Client: What stands out on this target is a tryptophan on a strand, its broad aromatic side chain open to a partner. Which protein is it, and what is set against it?

Consultant: The target is a DUF6318 domain-containing protein from Actinomyces, and the sequence here may be only one domain of it. The binder is a nanobody. Every structure and every verdict we discuss is computed; nothing has been measured.

Target sequence: MDEESARGATGSVQYFLELYRYAYMTGDTTELAAMSEDGCVFCNSVVDRVNQLHKDGGWAQKWDQTVTNVRYYDKLEGYDYSRIEATIDYGEMTSYSGGTWKATTVPPTEGQKIRFAIRYTNGRWMIREGEVLS
Starting nanobody: QVQLVESGGGSVQAGGSLRLSCAASGSDLYVLLMGWYRQAPGKQRELVAIINSDGLTKYADFVKGRFTISRDNAKNTVYLQMNSLKPEDTAVYYCKALLRPSKDSKEFYHYWGQGTQVTVSS

Folding the sequences together gives this model.
Amino acid sequence: MDEESARGATGSVQYFLELYRYAYMTGDTTELAAMSEDGCVFCNSVVDRVNQLHKDGGWAQKWDQTVTNVRYYDKLEGYDYSRIEATIDYGEMTSYSGGTWKATTVPPTEGQKIRFAIRYTNGRWMIREGEVLS
Amino acid sequence: QVQLVESGGGSVQAGGSLRLSCAASGSDLYVLLMGWYRQAPGKQRELVAIINSDGLTKYADFVKGRFTISRDNAKNTVYLQMNSLKPEDTAVYYCKALLRPSKDSKEFYHYWGQGTQVTVSS
């Protein structure tokens, strides 16, 4: 994923999605934030939600997620970022509050699409932005 | 009905160790969280440690590496290894579990054990 190539870009998005789940499970947003640009609204909202969940001792159980399709779009002329559209299947997601251990579940989702704006900076791919399409 | 049965409490000298166990009785249980709380005389019940079904753990700040929570998912049993015990650890220790009756159930139930006394003498 450190290659400046479509393969490196795709690998970086897949790794970001793994860090997304890891952050919800553990509360540790360090690596997710490290590959996110400061202006990434999607990334910052994930960090905020994870911090809110873990603030009182809550967490999420590991959920099933599968990237079923990935499409790479090279930079358009005049732009310094590429795009990746990922299609993801999610299993049931369960989280708990720390205080009461109240469980909340989200049903499985198939075919969720997320578009990532990414750019290669200082030898690695950075997530510039994310947008849920469906 | 599900019951949580604690064992392993007792009296030790300061600096000693104890290992608590808590087993959830029943078959075909989907136990999501297990953990330990404690209540000293005149104090509110407070969290000691939690472990989820993925094996991830959280500890109260006062534990400071002295206690280790673990679980055996096949036996629906949680353990608390308590080392370097101090007189301020004297309390009744309660097991807590969160479970669902089937893997697809929308209902989640909380259970408490009856508690086991831990006494640490100076």
């Amino acid at each position: 994923m450190d290659e400046e190539s479509a393969r490196g870009a795709t690998g970086s998005v897949q790794y970001f999605l793994e860090l997304y789940r890891y952050a919800y499970m553990t509360g540790d947003t360090t690596e997710l934030a490290a590959m996110s640009e400061d202006g990434c609204v999607f990334c910052n909202s994930v960090v905020d939600r994870v911090n809110q969940l873990h603030k009182d001792g809550g967490w999420a159980q590991k959920w099933d997620q599968t990237v079923t399709n990935v499409r790479y779009y090279d930079k358009l002329e005049g732009y310094d970022y590429s795009r990746i559209e990922a299609t993801i299947d999610y299993g049931e997601m369960t989280s708990y509050s720390g205080g009461t251990w109240k469980a909340t579940t989200v049903p499985p989702t198939e075919g969720q699409k997320i578009r990532f704006a990414i750019r290669y900076t200082n030898g690695r791919w950075m997530i510039r932005e994310g947008e849920v399409l469906s | 009905q599900v019951q949580l049965v604690e064992s392993g409490g007792g009296s030790v000298q300061a600096g000693g160790s104890l290992r608590l166990s808590c087993a959830a009785s029943g078959s075909d249980l989907y136990v999501l969280l297990m953990g330990w709380y404690r209540q000293a005389p005149g104090k509110q019940r407070e969290l000691v440690a939690i472990i989820n079904s993925d094996g991830l753990t959280k500890y109260a700040d006062f534990v400071k590496g002295r206690f280790t929570i673990s679980r055996d998912n096949a036996k629906n049993t949680v353990y608390l290894q308590m080392n370097s015990l101090k007189p301020e650890d004297t309390a009744v220790y309660y097991c807590k579990a969160l479970l669902r009756p089937s893997k697809d159930s929308k209902e989640f139930y909380h259970y408490w054990g009856q508690g086991t006394q831990v006494t640490v003498s100076s």

Client: So how does the starting nanobody sit on that tryptophan?

Consultant: Residues are counted straight along each chain, without antibody numbering. The tryptophan is the target's Trp101. In the model, the binder's Leu33, Tyr37, Ile50, Lys96 and Leu98 all lie against it. The target's Trp59 and Tyr96 widen the aromatic surface. To one side, the binder's Asn52, Asp54, Leu56 and Lys58, all in CDR2, meet the target's Trp59, Lys62, Met25, Thr26 and His54. This design is our first template.

Client: The first round makes two changes: leucine 33 to isoleucine in CDR1 and isoleucine 50 to alanine in CDR2. Does the pair confer improved recognition of the target?

Consultant: Yes, predicted recognition improves. Ile33 keeps Leu33's contacts with the target's Trp59, Tyr96 and Trp101. Ala50 still touches Trp101 but gives up Trp59. Elsewhere, the binder's Lys96 gains a hydrogen bond to the backbone of Thr100, while Tyr37 and Lys58 each lose one. That mixed ledger doesn't clearly explain the gain, and the two changes aren't separated. Both carry forward into the template.

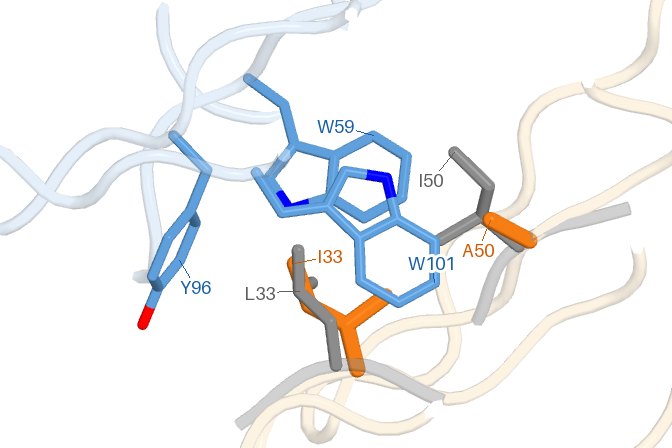
Leucine 33 to isoleucine and isoleucine 50 to alanine, with the old side chains gray, the new ones orange and the target's Trp59, Tyr96 and Trp101 blue. Dashes in these pictures mark polar contacts in a single prediction; some don't hold up in repeat predictions, and the text doesn't count them.

Client: Next comes leucine 98 to glycine, in CDR3. What does it do to the strength of the complex?

Consultant: It weakens it greatly, by prediction. Leu98 rests on the target's Tyr96 and Trp101. With Gly98 the model no longer places the binder reliably. Glycine has no side chain to offer those two rings, which probably accounts for the loss.

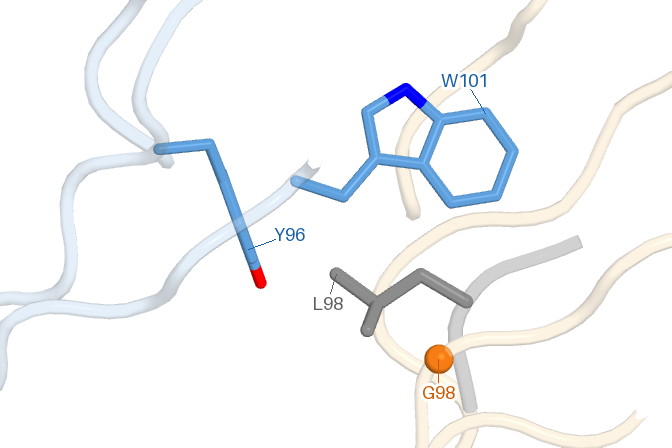
Leucine 98 to glycine, beside the target's Tyr96 and Trp101.

Client: The following round puts two tryptophans into CDR1: leucine 32 to tryptophan and methionine 34 to tryptophan. Tag the variant with one of: better, worse, tie.

Consultant: Worse, and by a wide margin in the prediction. Leu32 touches only the target's Tyr96, whereas Trp32 spreads over Trp59, Ala60, Gln61, Thr94, Ser95 and Tyr96. Met34 has only slight contact with Trp101, and Trp34 has none that lasts. Ala50 also loses its contact with Trp101. The larger footprint of Trp32 doesn't explain so poor a result, and the round can't say which tryptophan is responsible.

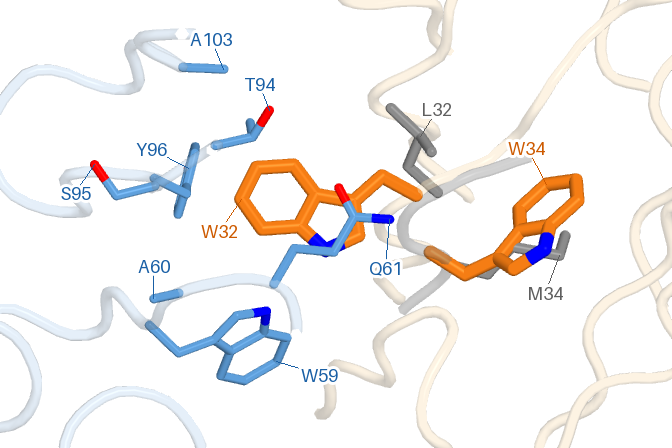
Leucine 32 to tryptophan and methionine 34 to tryptophan, near the target's Trp59, Ala60, Gln61, Thr94, Ser95, Tyr96 and Ala103.

Client: Now leucine 32 to tryptophan again, this time with leucine 56 to proline in CDR2. I'd be grateful to learn whether this variant is expected to keep, gain or lose binding.

Consultant: It is likely to lose binding, and heavily. In the template, Leu32 meets the target's Tyr96 and Leu56 meets Met25 and Thr26. The variant yields no dependable placement, so neither new contact can be read. Proline is smaller and more rigid than leucine, which may hurt, but Trp32 is present too and the blame stays shared.

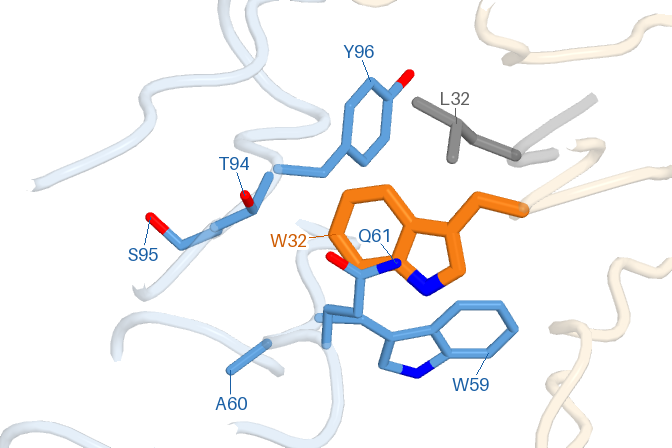
Leucine 32 to tryptophan, near the target's Trp59, Ala60, Gln61, Thr94, Ser95 and Tyr96.

Client: Then phenylalanine 108 to proline, in CDR3. Does this variant bind the target less well than the template?

Consultant: Yes, less well, according to the prediction. Phe108 lies against the target's Thr94 and Ala103, and Pro108 keeps no lasting contact. The binder's Arg100 also loses its salt bridge with the target's Glu92. The likeliest reason is size: proline is too small to replace what the large phenylalanine side chain covers.

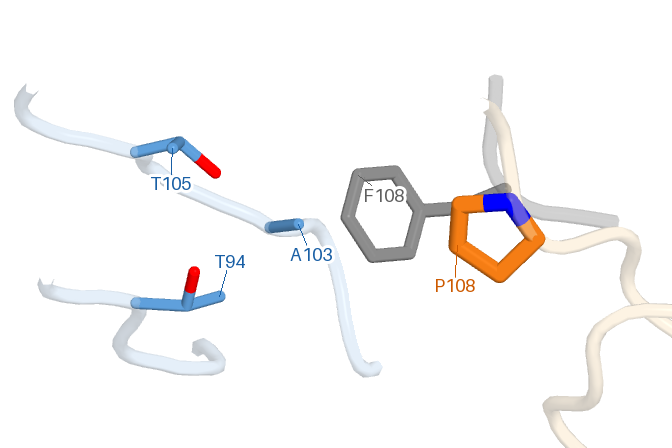
Phenylalanine 108 to proline, near the target's Thr94, Ala103 and Thr105.

Client: The next round joins glycine 35 to serine, in CDR1, with leucine 98 to phenylalanine, in CDR3. Is the variant likely to gain or lose affinity for the target?

Consultant: It is likely to lose affinity, and a great deal of it. Gly35 only grazes the target's Trp101, while Leu98 sits firmly on Tyr96 and Trp101. No trustworthy pose emerges for the variant. Both new side chains are bulkier, so crowding is a possible cause, but the round doesn't show which one matters.

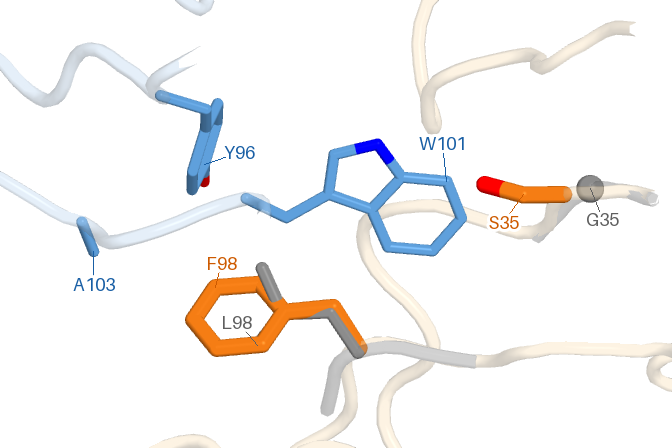
Glycine 35 to serine and leucine 98 to phenylalanine, with the variant laid onto the earlier design's pose, near the target's Tyr96, Trp101 and Ala103.

Client: Back to CDR2, with lysine 58 to serine. Does it confer improved recognition of the target?

Consultant: No, predicted recognition worsens sharply. Lys58 hydrogen-bonds to the target's His54 and to the backbone of Gly58, and lies along Gly57 and Trp59. Ser58 keeps only the contact with Trp59. Serine is short and uncharged, so it probably can't reach the partners that lysine holds.

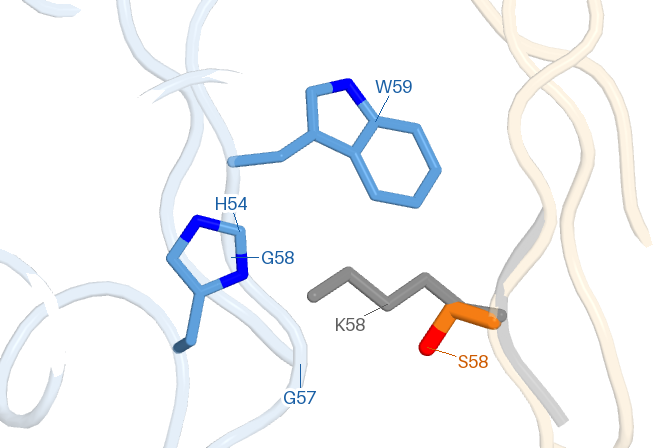
Lysine 58 to serine, near the target's His54, Gly57, Gly58 and Trp59.

Client: And lysine 58 to arginine? What does that do to the strength of the complex?

Consultant: Nothing notable is predicted. Arg58 keeps the hydrogen bonds to His54 and the backbone of Gly58, adds one to the backbone of Gly57, and still covers Gly57 and Trp59. Arginine is also long and positively charged, which plausibly lets it stand in for lysine. With no gain, the template keeps Lys58.

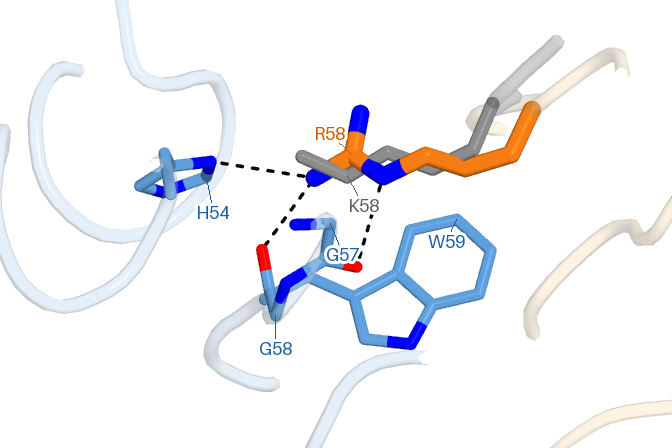
Lysine 58 to arginine, near the target's His54, Gly57, Gly58 and Trp59.

Client: Asparagine 52 to tyrosine is next, also in CDR2. Tag it: better, worse or tie.

Consultant: Worse, by a large predicted margin. Asn52 rests on the target's Trp59, and with Tyr52 the model can't settle on a pose. An aromatic side chain against a tryptophan sounds attractive, yet here it fails. Perhaps the position needs asparagine's compact, polar amide, though the contacts don't show what that group does.

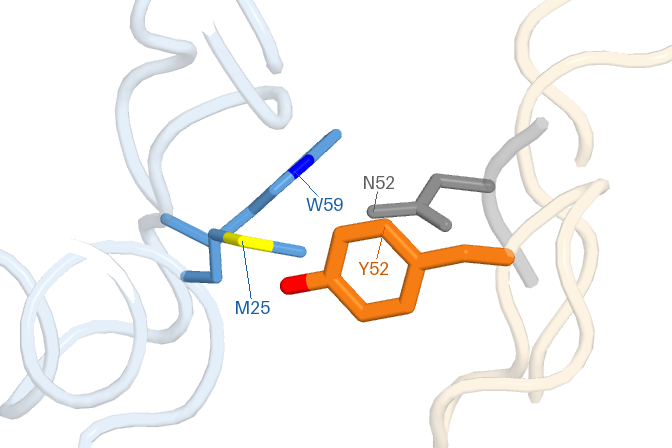
Asparagine 52 to tyrosine, near the target's Met25 and Trp59.

Client: The next round returns to CDR3 with phenylalanine 108 to arginine. Is this variant expected to keep, gain or lose binding?

Consultant: It is likely to gain binding. Phe108 touches the target's Thr94 and Ala103. Arg108 keeps Ala103, gives up Thr94 and forms a hydrogen bond to Tyr96. Around it, His110 now lies against Trp101, while Leu32 and Ala50 lose their contacts with Tyr96 and Trp101. The new hydrogen bond, which phenylalanine's side chain can't make, is a reasonable explanation. Arg108 joins Ile33 and Ala50 in the template.

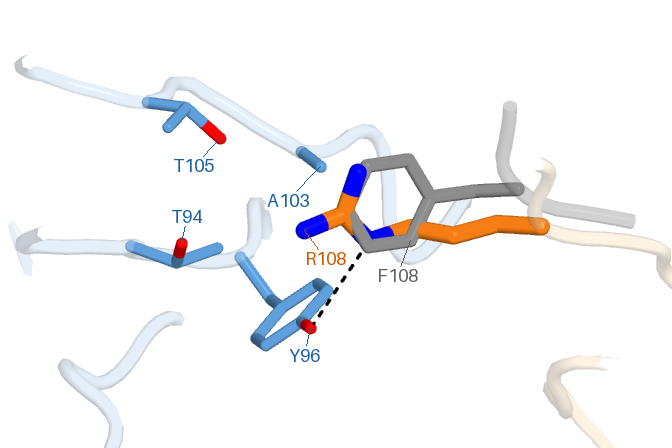
Phenylalanine 108 to arginine, near the target's Thr94, Tyr96, Ala103 and Thr105.

Client: Two CDR2 changes follow together: asparagine 52 to phenylalanine and aspartate 54 to glutamate. Does the variant bind less well than the template?

Consultant: Yes, far less well in the prediction. Asn52 meets the target's Trp59. Asp54 touches Met25 and Lys62 and hydrogen-bonds to the backbone of Lys62. None of this can be traced in the variant, whose pose is unreliable. Phe52 lacks the amide, as Tyr52 does, but glutamate's extra length could also contribute.

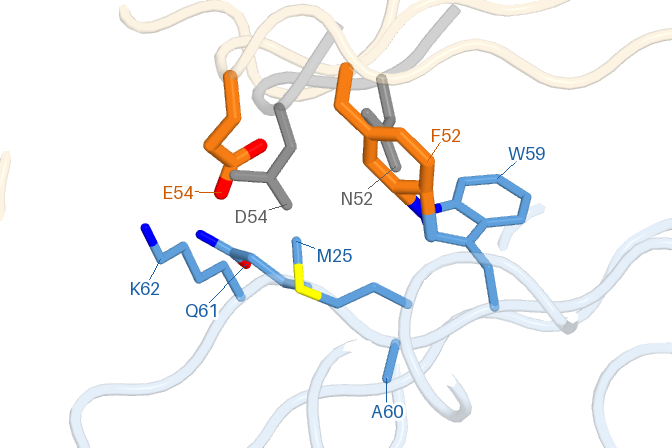
Asparagine 52 to phenylalanine and aspartate 54 to glutamate, near the target's Met25, Trp59, Ala60, Gln61 and Lys62.

Client: Now isoleucine 33 to proline in CDR1, with serine 53 to arginine in CDR2. Is affinity likely to rise or fall?

Consultant: It is likely to fall, and steeply. Ile33 touches Trp59, Tyr96 and Trp101 on the target, while Ser53 makes only light contact with Gln61. The variant has no pose worth trusting. Proline would offer a smaller greasy surface to those three rings, a plausible cause, but Arg53 can't be cleared.

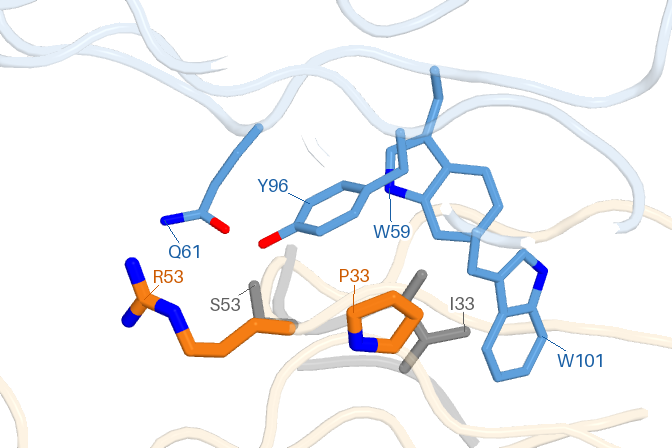
Isoleucine 33 to proline and serine 53 to arginine, near the target's Trp59, Gln61, Tyr96 and Trp101.

Client: Leucine 32 to phenylalanine comes with serine 53 to aspartate. Does the pair improve recognition?

Consultant: No, predicted recognition becomes much worse. In this template Leu32 only skims the target's Gln61 and Tyr96, and Ser53 only skims Gln61. The variant has no settled placement. Such light contacts don't explain so large a loss, and the two changes can't be told apart.

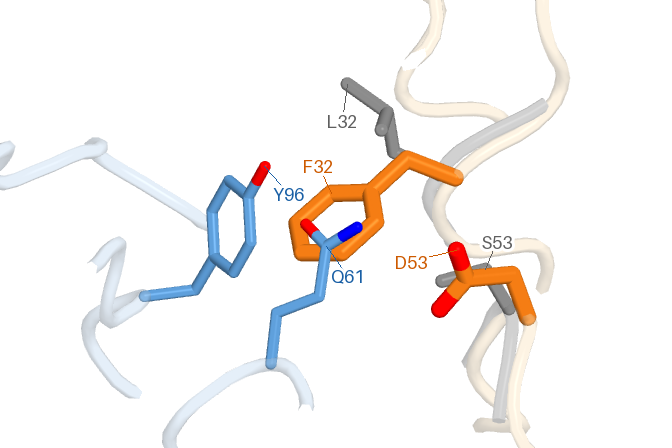
Leucine 32 to phenylalanine and serine 53 to aspartate, with the variant laid onto the earlier design's pose, near the target's Gln61 and Tyr96.

Client: Position 108 again: arginine 108 to tyrosine. What does it do to the strength of the complex?

Consultant: It weakens it, in the prediction. Arg108 hydrogen-bonds to the target's Tyr96 and touches Ala103. Tyr108 keeps Ala103 but hydrogen-bonds to Thr105 instead. Leu32 and Ala50 regain their contacts with Tyr96 and Trp101, yet the variant still falls behind. Perhaps the bond to Tyr96 is worth more here than the one to Thr105.

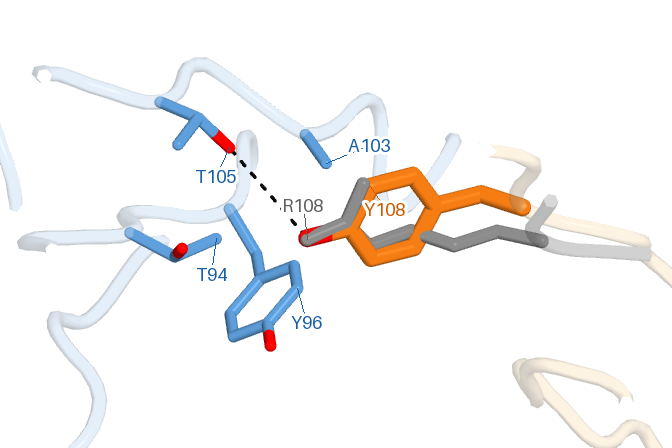
Arginine 108 to tyrosine, near the target's Thr94, Tyr96, Ala103 and Thr105.

Client: Next, tyrosine 30 to isoleucine in CDR1 with histidine 110 to tyrosine in CDR3. Better, worse or tie?

Consultant: A tie, as predicted. Tyr30 has only a faint contact with the target's Gln61, and Ile30 has none that persists. His110 lies against Trp101; Tyr110 does the same and adds a hydrogen bond to that residue's backbone. Both side chains at 110 are aromatic and polar, which may be why the swap is tolerated. The template stays unchanged.

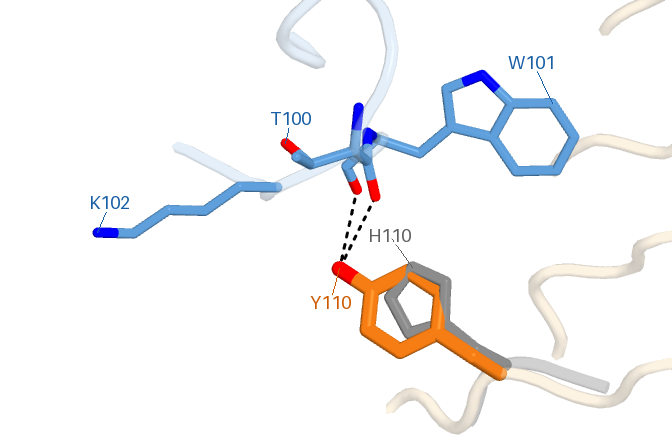
Histidine 110 to tyrosine, near the target's Thr100, Trp101 and Lys102.

Client: Asparagine 52 to leucine, on its own. Should we expect binding to be kept, gained or lost?

Consultant: Lost, most likely, and by a wide margin. Asn52's contact with the target's Trp59 can't be followed into the variant, which has no reliable pose. Leucine is close to asparagine in size but lacks the amide, so bulk alone is a poor explanation for the failures at 52. Loss of the polar group fits them all.

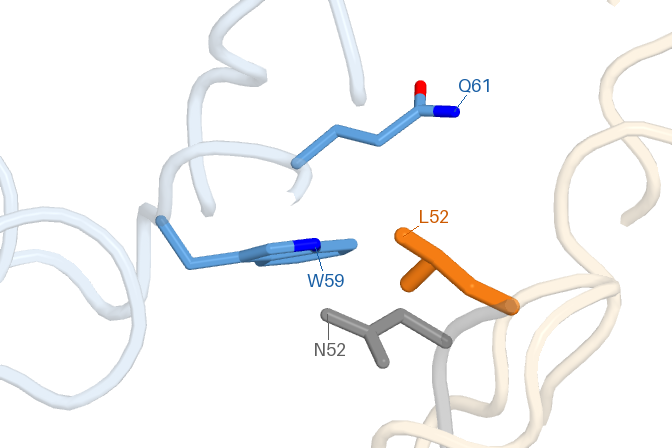
Asparagine 52 to leucine, near the target's Trp59 and Gln61.

Client: Then serine 53 to arginine with aspartate 54 to valine. Does this variant bind less well than the template?

Consultant: Yes, much less well by prediction. Ser53 offers little more than a brush with the target's Gln61, but Asp54 touches Met25 and Lys62 and hydrogen-bonds to the backbone of Lys62. Valine's side chain can't form that bond, a likely part of the loss. The pose is unreliable, though, and Arg53 may share the blame.

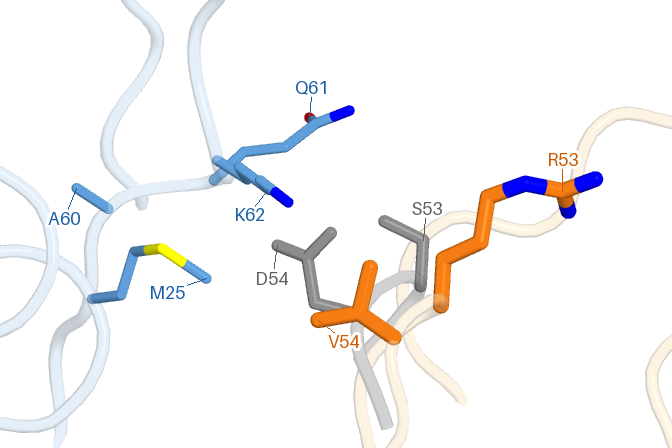
Serine 53 to arginine and aspartate 54 to valine, with the variant laid onto the earlier design's pose, near the target's Met25, Ala60, Gln61 and Lys62.

Client: And leucine 56 to tyrosine, in CDR2: is it likely to gain or lose affinity?

Consultant: It is likely to lose affinity. Tyr56 touches the same target residues as Leu56, Met25 and Thr26, so the listed contacts don't explain the drop. Tyrosine is larger and more polar, and may suit that small patch less well.

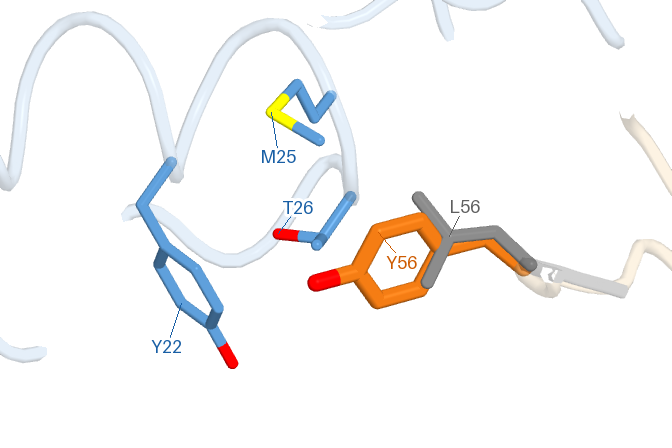
Leucine 56 to tyrosine, near the target's Tyr22, Met25 and Thr26.

Client: Which design stands best once all the rounds are in?

Consultant: The template carrying Ile33, Ala50 and Arg108. It is predicted to bind better than the starting nanobody, and its modelled interface earns moderate confidence.

Best design: QVQLVESGGGSVQAGGSLRLSCAASGSDLYVLIMGWYRQAPGKQRELVAAINSDGLTKYADFVKGRFTISRDNAKNTVYLQMNSLKPEDTAVYYCKALLRPSKDSKERYHYWGQGTQVTVSS

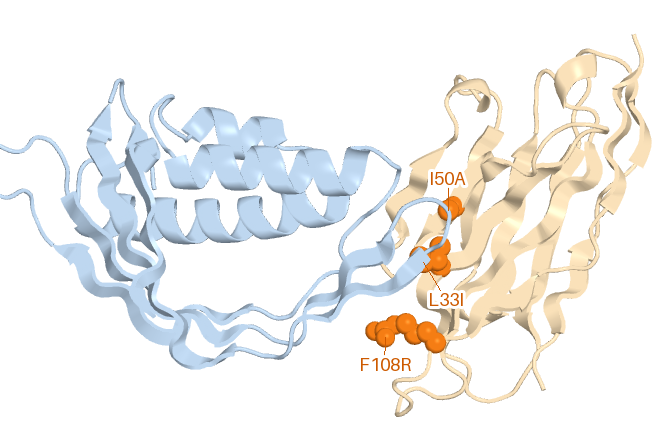
The whole final complex, target pale blue and binder pale orange, with the side chains that differ from the start, at 33, 50 and 108, as orange spheres.

Client: What, then, does this target want from a binder?

Consultant: The predictions favor a greasy core against the target's Trp59, Tyr96 and Trp101. Leucine at 98 is central: glycine fails alone, and phenylalanine fails alongside Ser35. Isoleucine at 33 serves well, though its benefit isn't separated from that of Ala50.

Around that core, the needs are more specific. Position 58 favors a long, positively charged side chain, lysine or arginine, to reach His54 and the glycine loop; serine is too short. Position 52 favors asparagine, since tyrosine and leucine each fail alone. Position 108 favors arginine, which bonds to Tyr96, over phenylalanine and tyrosine, with proline falling behind phenylalanine. Leucine at 56 suits Met25 and Thr26 better than tyrosine does. An aromatic, polar residue at 110, histidine or tyrosine, appears acceptable against Trp101.

Some advice stays tentative. Keeping aspartate at 54, beside Lys62, looks prudent, as does keeping leucine at 32 and serine at 53, but their replacements are tried only in company. Above all, the predictions warn against adding bulk or aromatic rings simply because the target is rich in them: a wider footprint, as with Trp32, doesn't ensure a better predicted complex.